Designing a minibinder against an AAA+ ATPase domain

A tryptophan sits in a loop of the target, an AAA+ ATPase domain-containing protein, and a 64-residue helical minibinder lies against it. Every structure and every shift in binding described here comes from computation on predicted complexes, not from measurement.

Target sequence: MTRSIYIISGPAGVGKSTTSRKLVEHLDRSSYISGDDISHLPVNGRGKPWICQETHKLTWINILSLVKNLIEFNYDVVIDYVTFPTEANWLASELESINVRIIYVVFMVDDETIIRRDQLRDPTIQMGARSVILLNEFKEALKDERHILNTQAYSVDQIDEVIEEILNNNRFLIS

Starting binder: QSLKMLPSAVRYILRRVAKASGKYSDEEVDNLSPEEVAEIQASPEFKRLYAEAEADPLLEKLYQ

The tryptophan is W50. The binder's N-terminal loop and first helix meet it and neighboring I51, while the last helix runs past the target's R130, I133 and L134. Each trial changes the template, the best binder so far.

Trial 1. What follows from P to Y at position 7 with E to Q at position 60? Prediction: computed binding goes down sharply. In the N-terminal loop, binder P7 rests against the target's W50, I51, Q53 and H56, while binder E60 only grazes the target. The variant cannot be placed reliably, so its contacts offer no explanation, though tyrosine may be too bulky here.

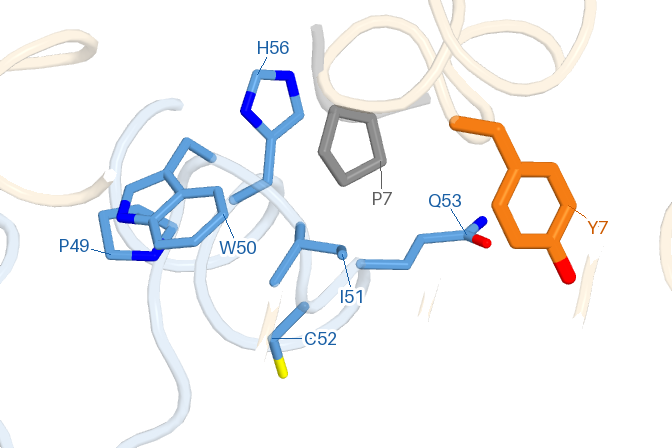
P to Y at position 7, laid onto the template's pose near target W50, I51, Q53 and H56, with the old side chain gray, the new one orange and target residues blue. Here and below, any dashes link polar atoms that lie close in one sampled model; the text goes by what most predictions agree on, which may be fewer bonds.

Trial 2. How does P to E at position 7 fare with L to F at position 59? Prediction: the modelled interface deteriorates. Binder E7 keeps proline's partners and adds the target's C52, but sets a charge beside nonpolar W50 and I51. In the last helix, F59 trades leucine's contacts with target W50 and R130 for I133. Either change could be costly.

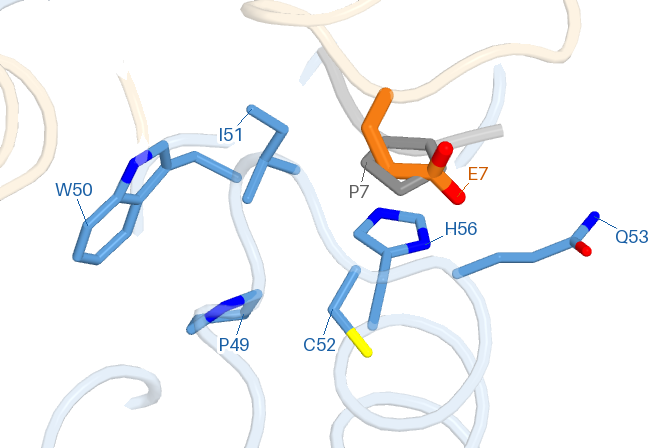
P to E at position 7, with target W50, I51, C52, Q53 and H56.

Trial 3. What about A to G at position 9 and K to R at position 61? Prediction: the pair is computed to be favorable. In the first helix, binder G9 gives up alanine's packing with target W50 and I51 but keeps the backbone hydrogen bond to W50, perhaps letting the backbones fit more snugly. Binder R61 settles against the target's I125, which lysine only brushed. Credit cannot be divided, and both changes enter the template.

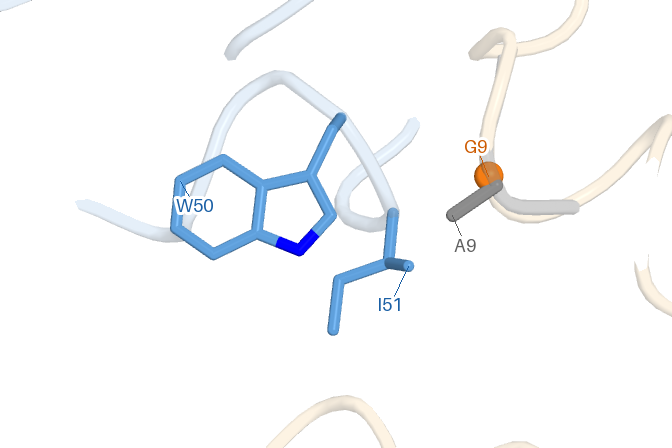
A to G at position 9, beside target W50 and I51.

Trial 4. Where do M to T at position 5 and L to Y at position 62 lead? Prediction: computed binding goes down. Binder M5 spreads across the target's H56, W60, T86, E87 and W90, whereas the shorter threonine only skims Q53 and H56. In the last helix, Y62 keeps target M127 and L134 but exchanges I133 for S131. Lost nonpolar contact and added bulk are both plausible causes.

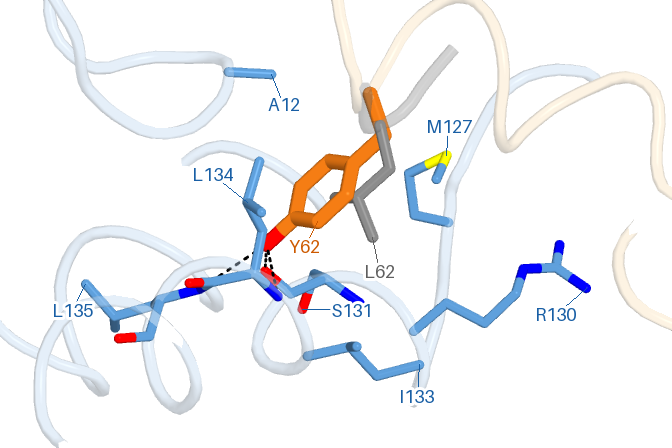
L to Y at position 62, among target M127, S131, I133 and L134.

Trial 5. What comes of L to Y at position 3 and S to Y at position 8? Prediction: computed binding stays about level. Binder Y3 loses leucine's faint touch on the target's Q53. Binder Y8 extends from target F84, serine's partner, to W50, V82 and L134. A ring seems to fit there, but the wider contact brings this pair no net gain, and the template stands.

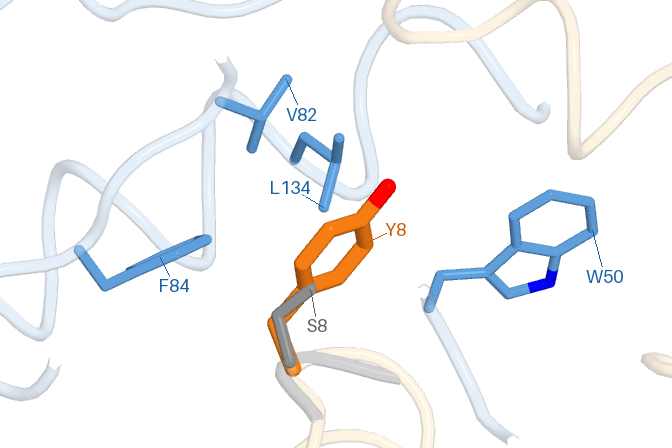
S to Y at position 8, with target W50, V82, F84 and L134.

Trial 6. How does the design respond to K to D at position 4 and L to A at position 62? Prediction: the modelled interface improves. Binder K4 hardly reaches the target's T86, and D4 has no lasting partner. Binder A62 leaves target M127, I133 and L134 and lies against R130, while binder Y63 gains I133. A smaller residue may let the last helix seat better, although the charge reversal could also contribute. Both changes are carried forward.

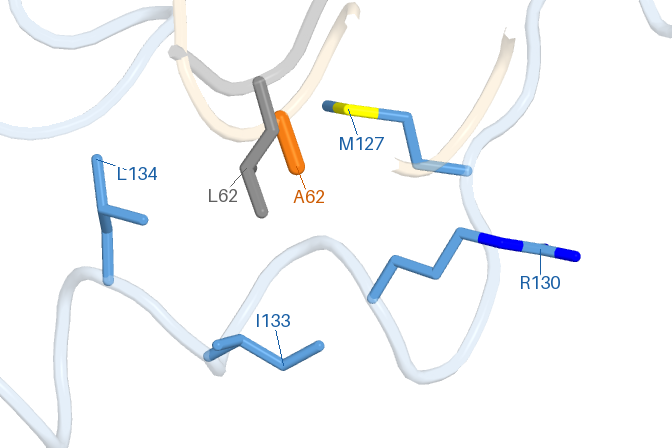
L to A at position 62, near target M127, R130, I133 and L134.

Trial 7. What does A to K at position 62 do alone? Prediction: it is computed to be unfavorable. Lysine gives up the target's R130 and reaches M127, I133 and L134, much as leucine did. Binder R15 also loses its salt bridge to target E137. A positive charge probably suits this greasy patch beside an arginine poorly, and length may matter too.

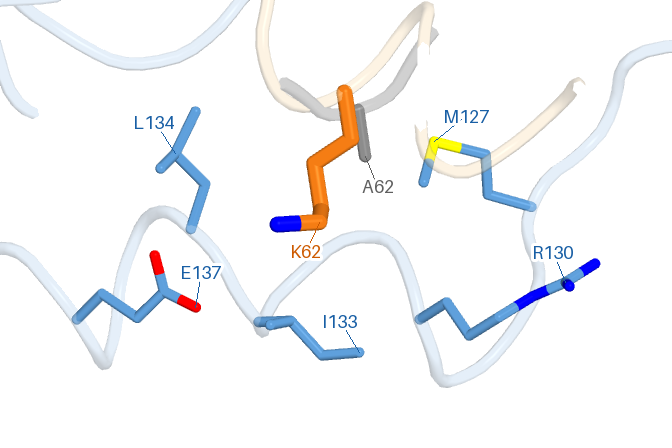
A to K at position 62, with target M127, R130, I133 and L134.

Trial 8. What happens with V to I at position 10 and E to I at position 60? Prediction: down goes computed binding. Binder I10 meets the target's I51 just as valine does. Binder E60 by now forms a salt bridge with target K48, and isoleucine, though still against K48 and W50, cannot replace it. That lost charge pair is a likely cause, but it is not isolated.

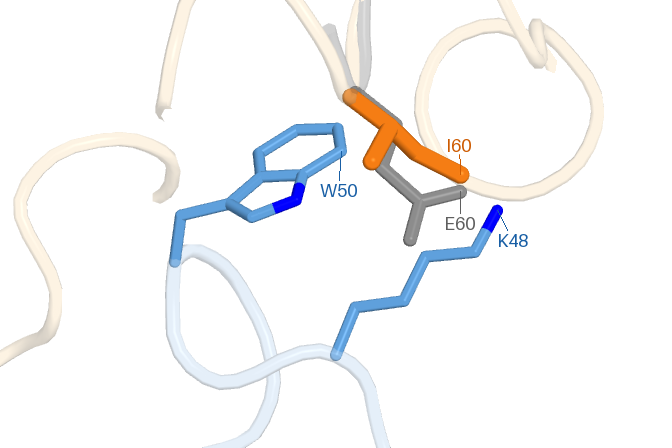
E to I at position 60, beside target K48 and W50.

Trial 9. How does P to L at position 7 turn out? Prediction: computed binding goes up. Leucine keeps the target's W50, I51, Q53 and H56 and adds C52. The binder's loop also rearranges: L3 takes over target W60 from M5, and D4 pairs with target K57. Glutamate reached C52 too, so the gain plausibly comes from a medium-sized nonpolar side chain, along with a loop freed from proline's constraint. L7 joins the template.

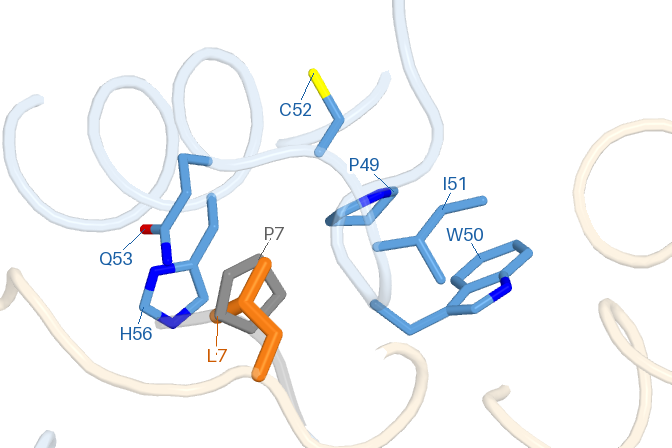
P to L at position 7, with target W50, I51, C52, Q53 and H56.

Trial 10. What results from R to Q at position 11 and Y to E at position 63? Prediction: the modelled interface deteriorates badly. Neutral Q11 drops the binder's salt bridge to target E137. Binder Y63 lies against target W50 and L134, but glutamate leaves both and only brushes D36. The whole binder shifts, and its L58 and E60 lose their holds on target R130 and K48, respectively, suggesting that an anchor is gone.

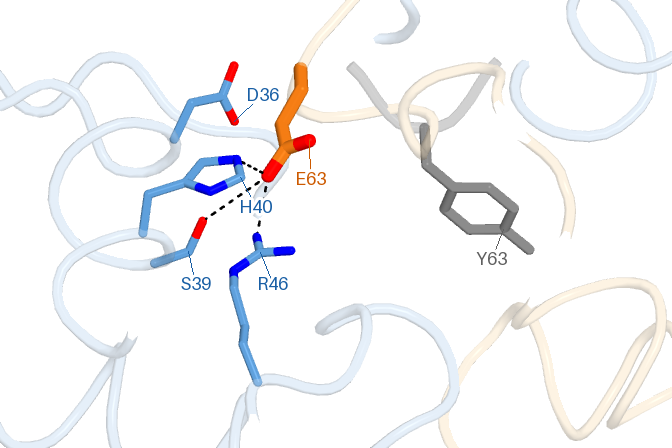
Y to E at position 63, with the template laid onto the variant's pose near target D36, H40 and R46.

Trial 11. What about L to F at position 3 with Y to F at position 50? Prediction: these changes are computed to be unfavorable. Binder L3 nestles among the target's K57, W60, E87 and W90, but phenylalanine finds no stable contact. In the fourth helix, binder F50 still touches target I51 but lacks the hydroxyl that bonds to its backbone. Either loss could account for the drop.

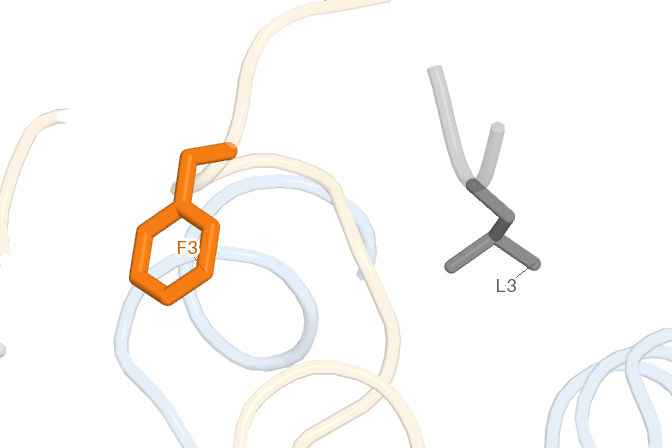
L to F at position 3, with the template laid onto the variant's pose and no target residue close enough to draw.

Trial 12. Where do Y to S at position 50 and L to A at position 59 take the design? Prediction: computed binding goes down steeply. In the template, binder Y50 grips the target's I51 and binder L59 leans on R130. The variant has no dependable placement, so the cause is uncertain. Shrinking both side chains may remove support from the interface or from the binder's own fold.

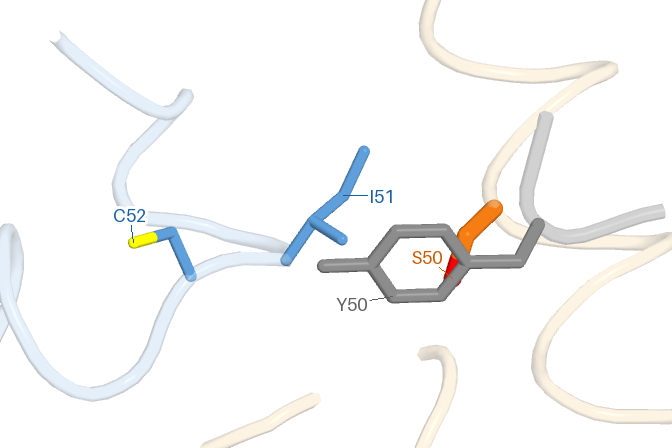
Y to S at position 50, near target I51 and C52.

Trial 13. What follows from S to E at position 2 and R to W at position 11? Prediction: the modelled interface deteriorates. Binder position 2 only grazes the target's T86 and W90 with either residue. Binder W11 loses arginine's salt bridge to target E137 and finds nothing lasting in its place. As with glutamine, the missing positive charge is a reasonable suspect.

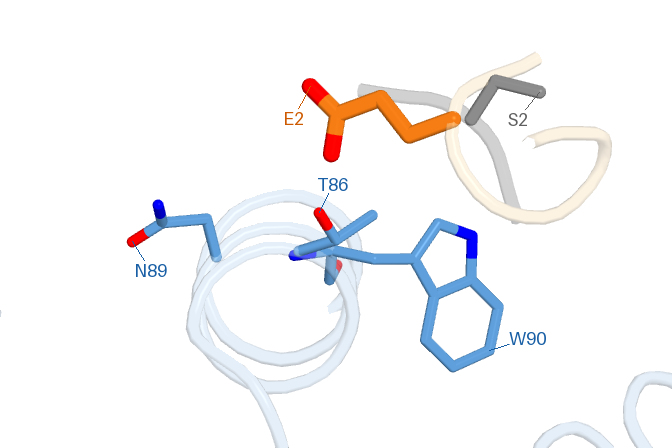
S to E at position 2, near target T86, N89 and W90.

Trial 14. How does A to M at position 62 fare? Prediction: methionine is computed to be unfavorable. It keeps the target's R130 and adds M127, I133 and L134, so the extra contacts do not explain the result. Since methionine is uncharged, lysine's charge is unlikely to be the whole story in trial 7. This position appears to prefer a small side chain.

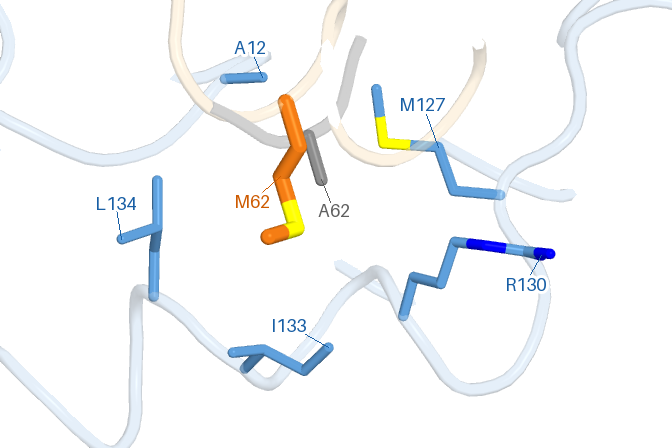
A to M at position 62, among target M127, R130, I133 and L134.

Trial 15. What comes of L to P at position 7 with V to Y at position 10? Prediction: computed binding goes down. Proline gives up the target's C52, and the loop reverts, parting binder L3 from target W60 and binder D4 from target K57. Binder Y10 leaves target I51 to hydrogen-bond with Q53. Undoing trial 9 may be enough to explain the decline, so tyrosine's share is unclear.

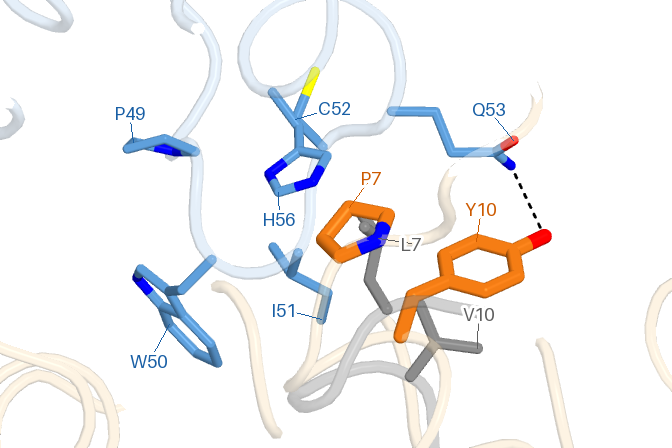
L to P at position 7 and V to Y at position 10, with target W50, I51, C52 and Q53.

Trial 16. What happens with S to E at position 2 and Y to E at position 63? Prediction: the pair is computed to be strongly unfavorable. Binder position 2 stays peripheral. Binder E63 still touches the target's W50 but loses L134 and brings its negative charge near D36, while binder D56 and L58 let go of target R130. Both trials containing E63 fall far, which points to that change, though it is never tried alone.

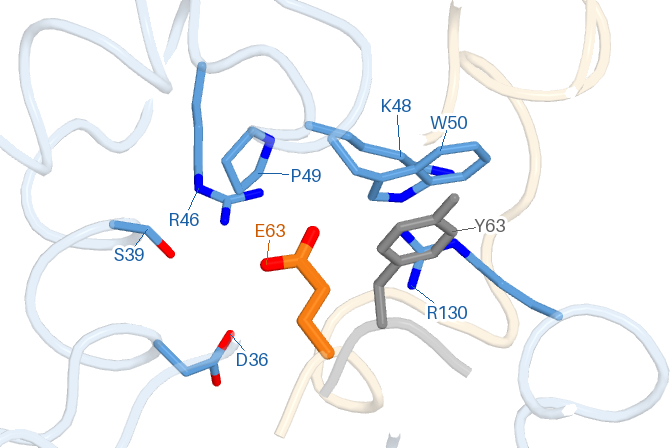
Y to E at position 63, with target D36, K48, W50 and R130.

The best design is the template from trial 9, with D4, L7, G9, R61 and A62 as its new residues. Its predicted binding is far better than the start's, and its interface is modelled with confidence.

Final binder: QSLDMLLSGVRYILRRVAKASGKYSDEEVDNLSPEEVAEIQASPEFKRLYAEAEADPLLERAYQ

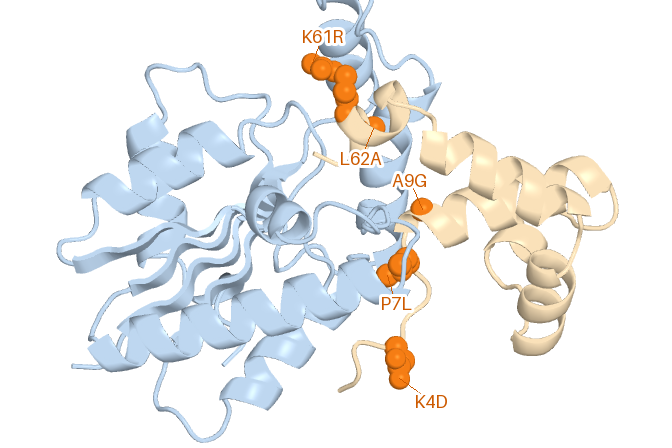
The final complex, with the target pale blue, the binder pale orange and the side chains that differ from the start as orange spheres.

The predictions favor a binder that surrounds the target's W50 and I51. That means leucine at binder position 7, a backbone hydrogen bond from position 9, and tyrosines at 50 and 63, the first bonding to target I51 and the second covering target W50 and L134. Flexible nonpolar residues at binder positions 3 and 5 suit the patch around target W60, E87 and W90.

Along the last helix, the predictions favor leucines at binder positions 58 and 59 and a small alanine at 62, all against the target's R130. The best design also matches charges: binder R11 and R15 with target E137, D56 with R130, E60 with K48, and D4 with K57. Long side chains at binder position 62 are the most directly tested thing to avoid. On the evidence of paired changes, the predictions also disfavor glutamate at 63, tyrosine or glutamate at 7, removing the charges at 11 or 60, and shrinking 50 and 59 together.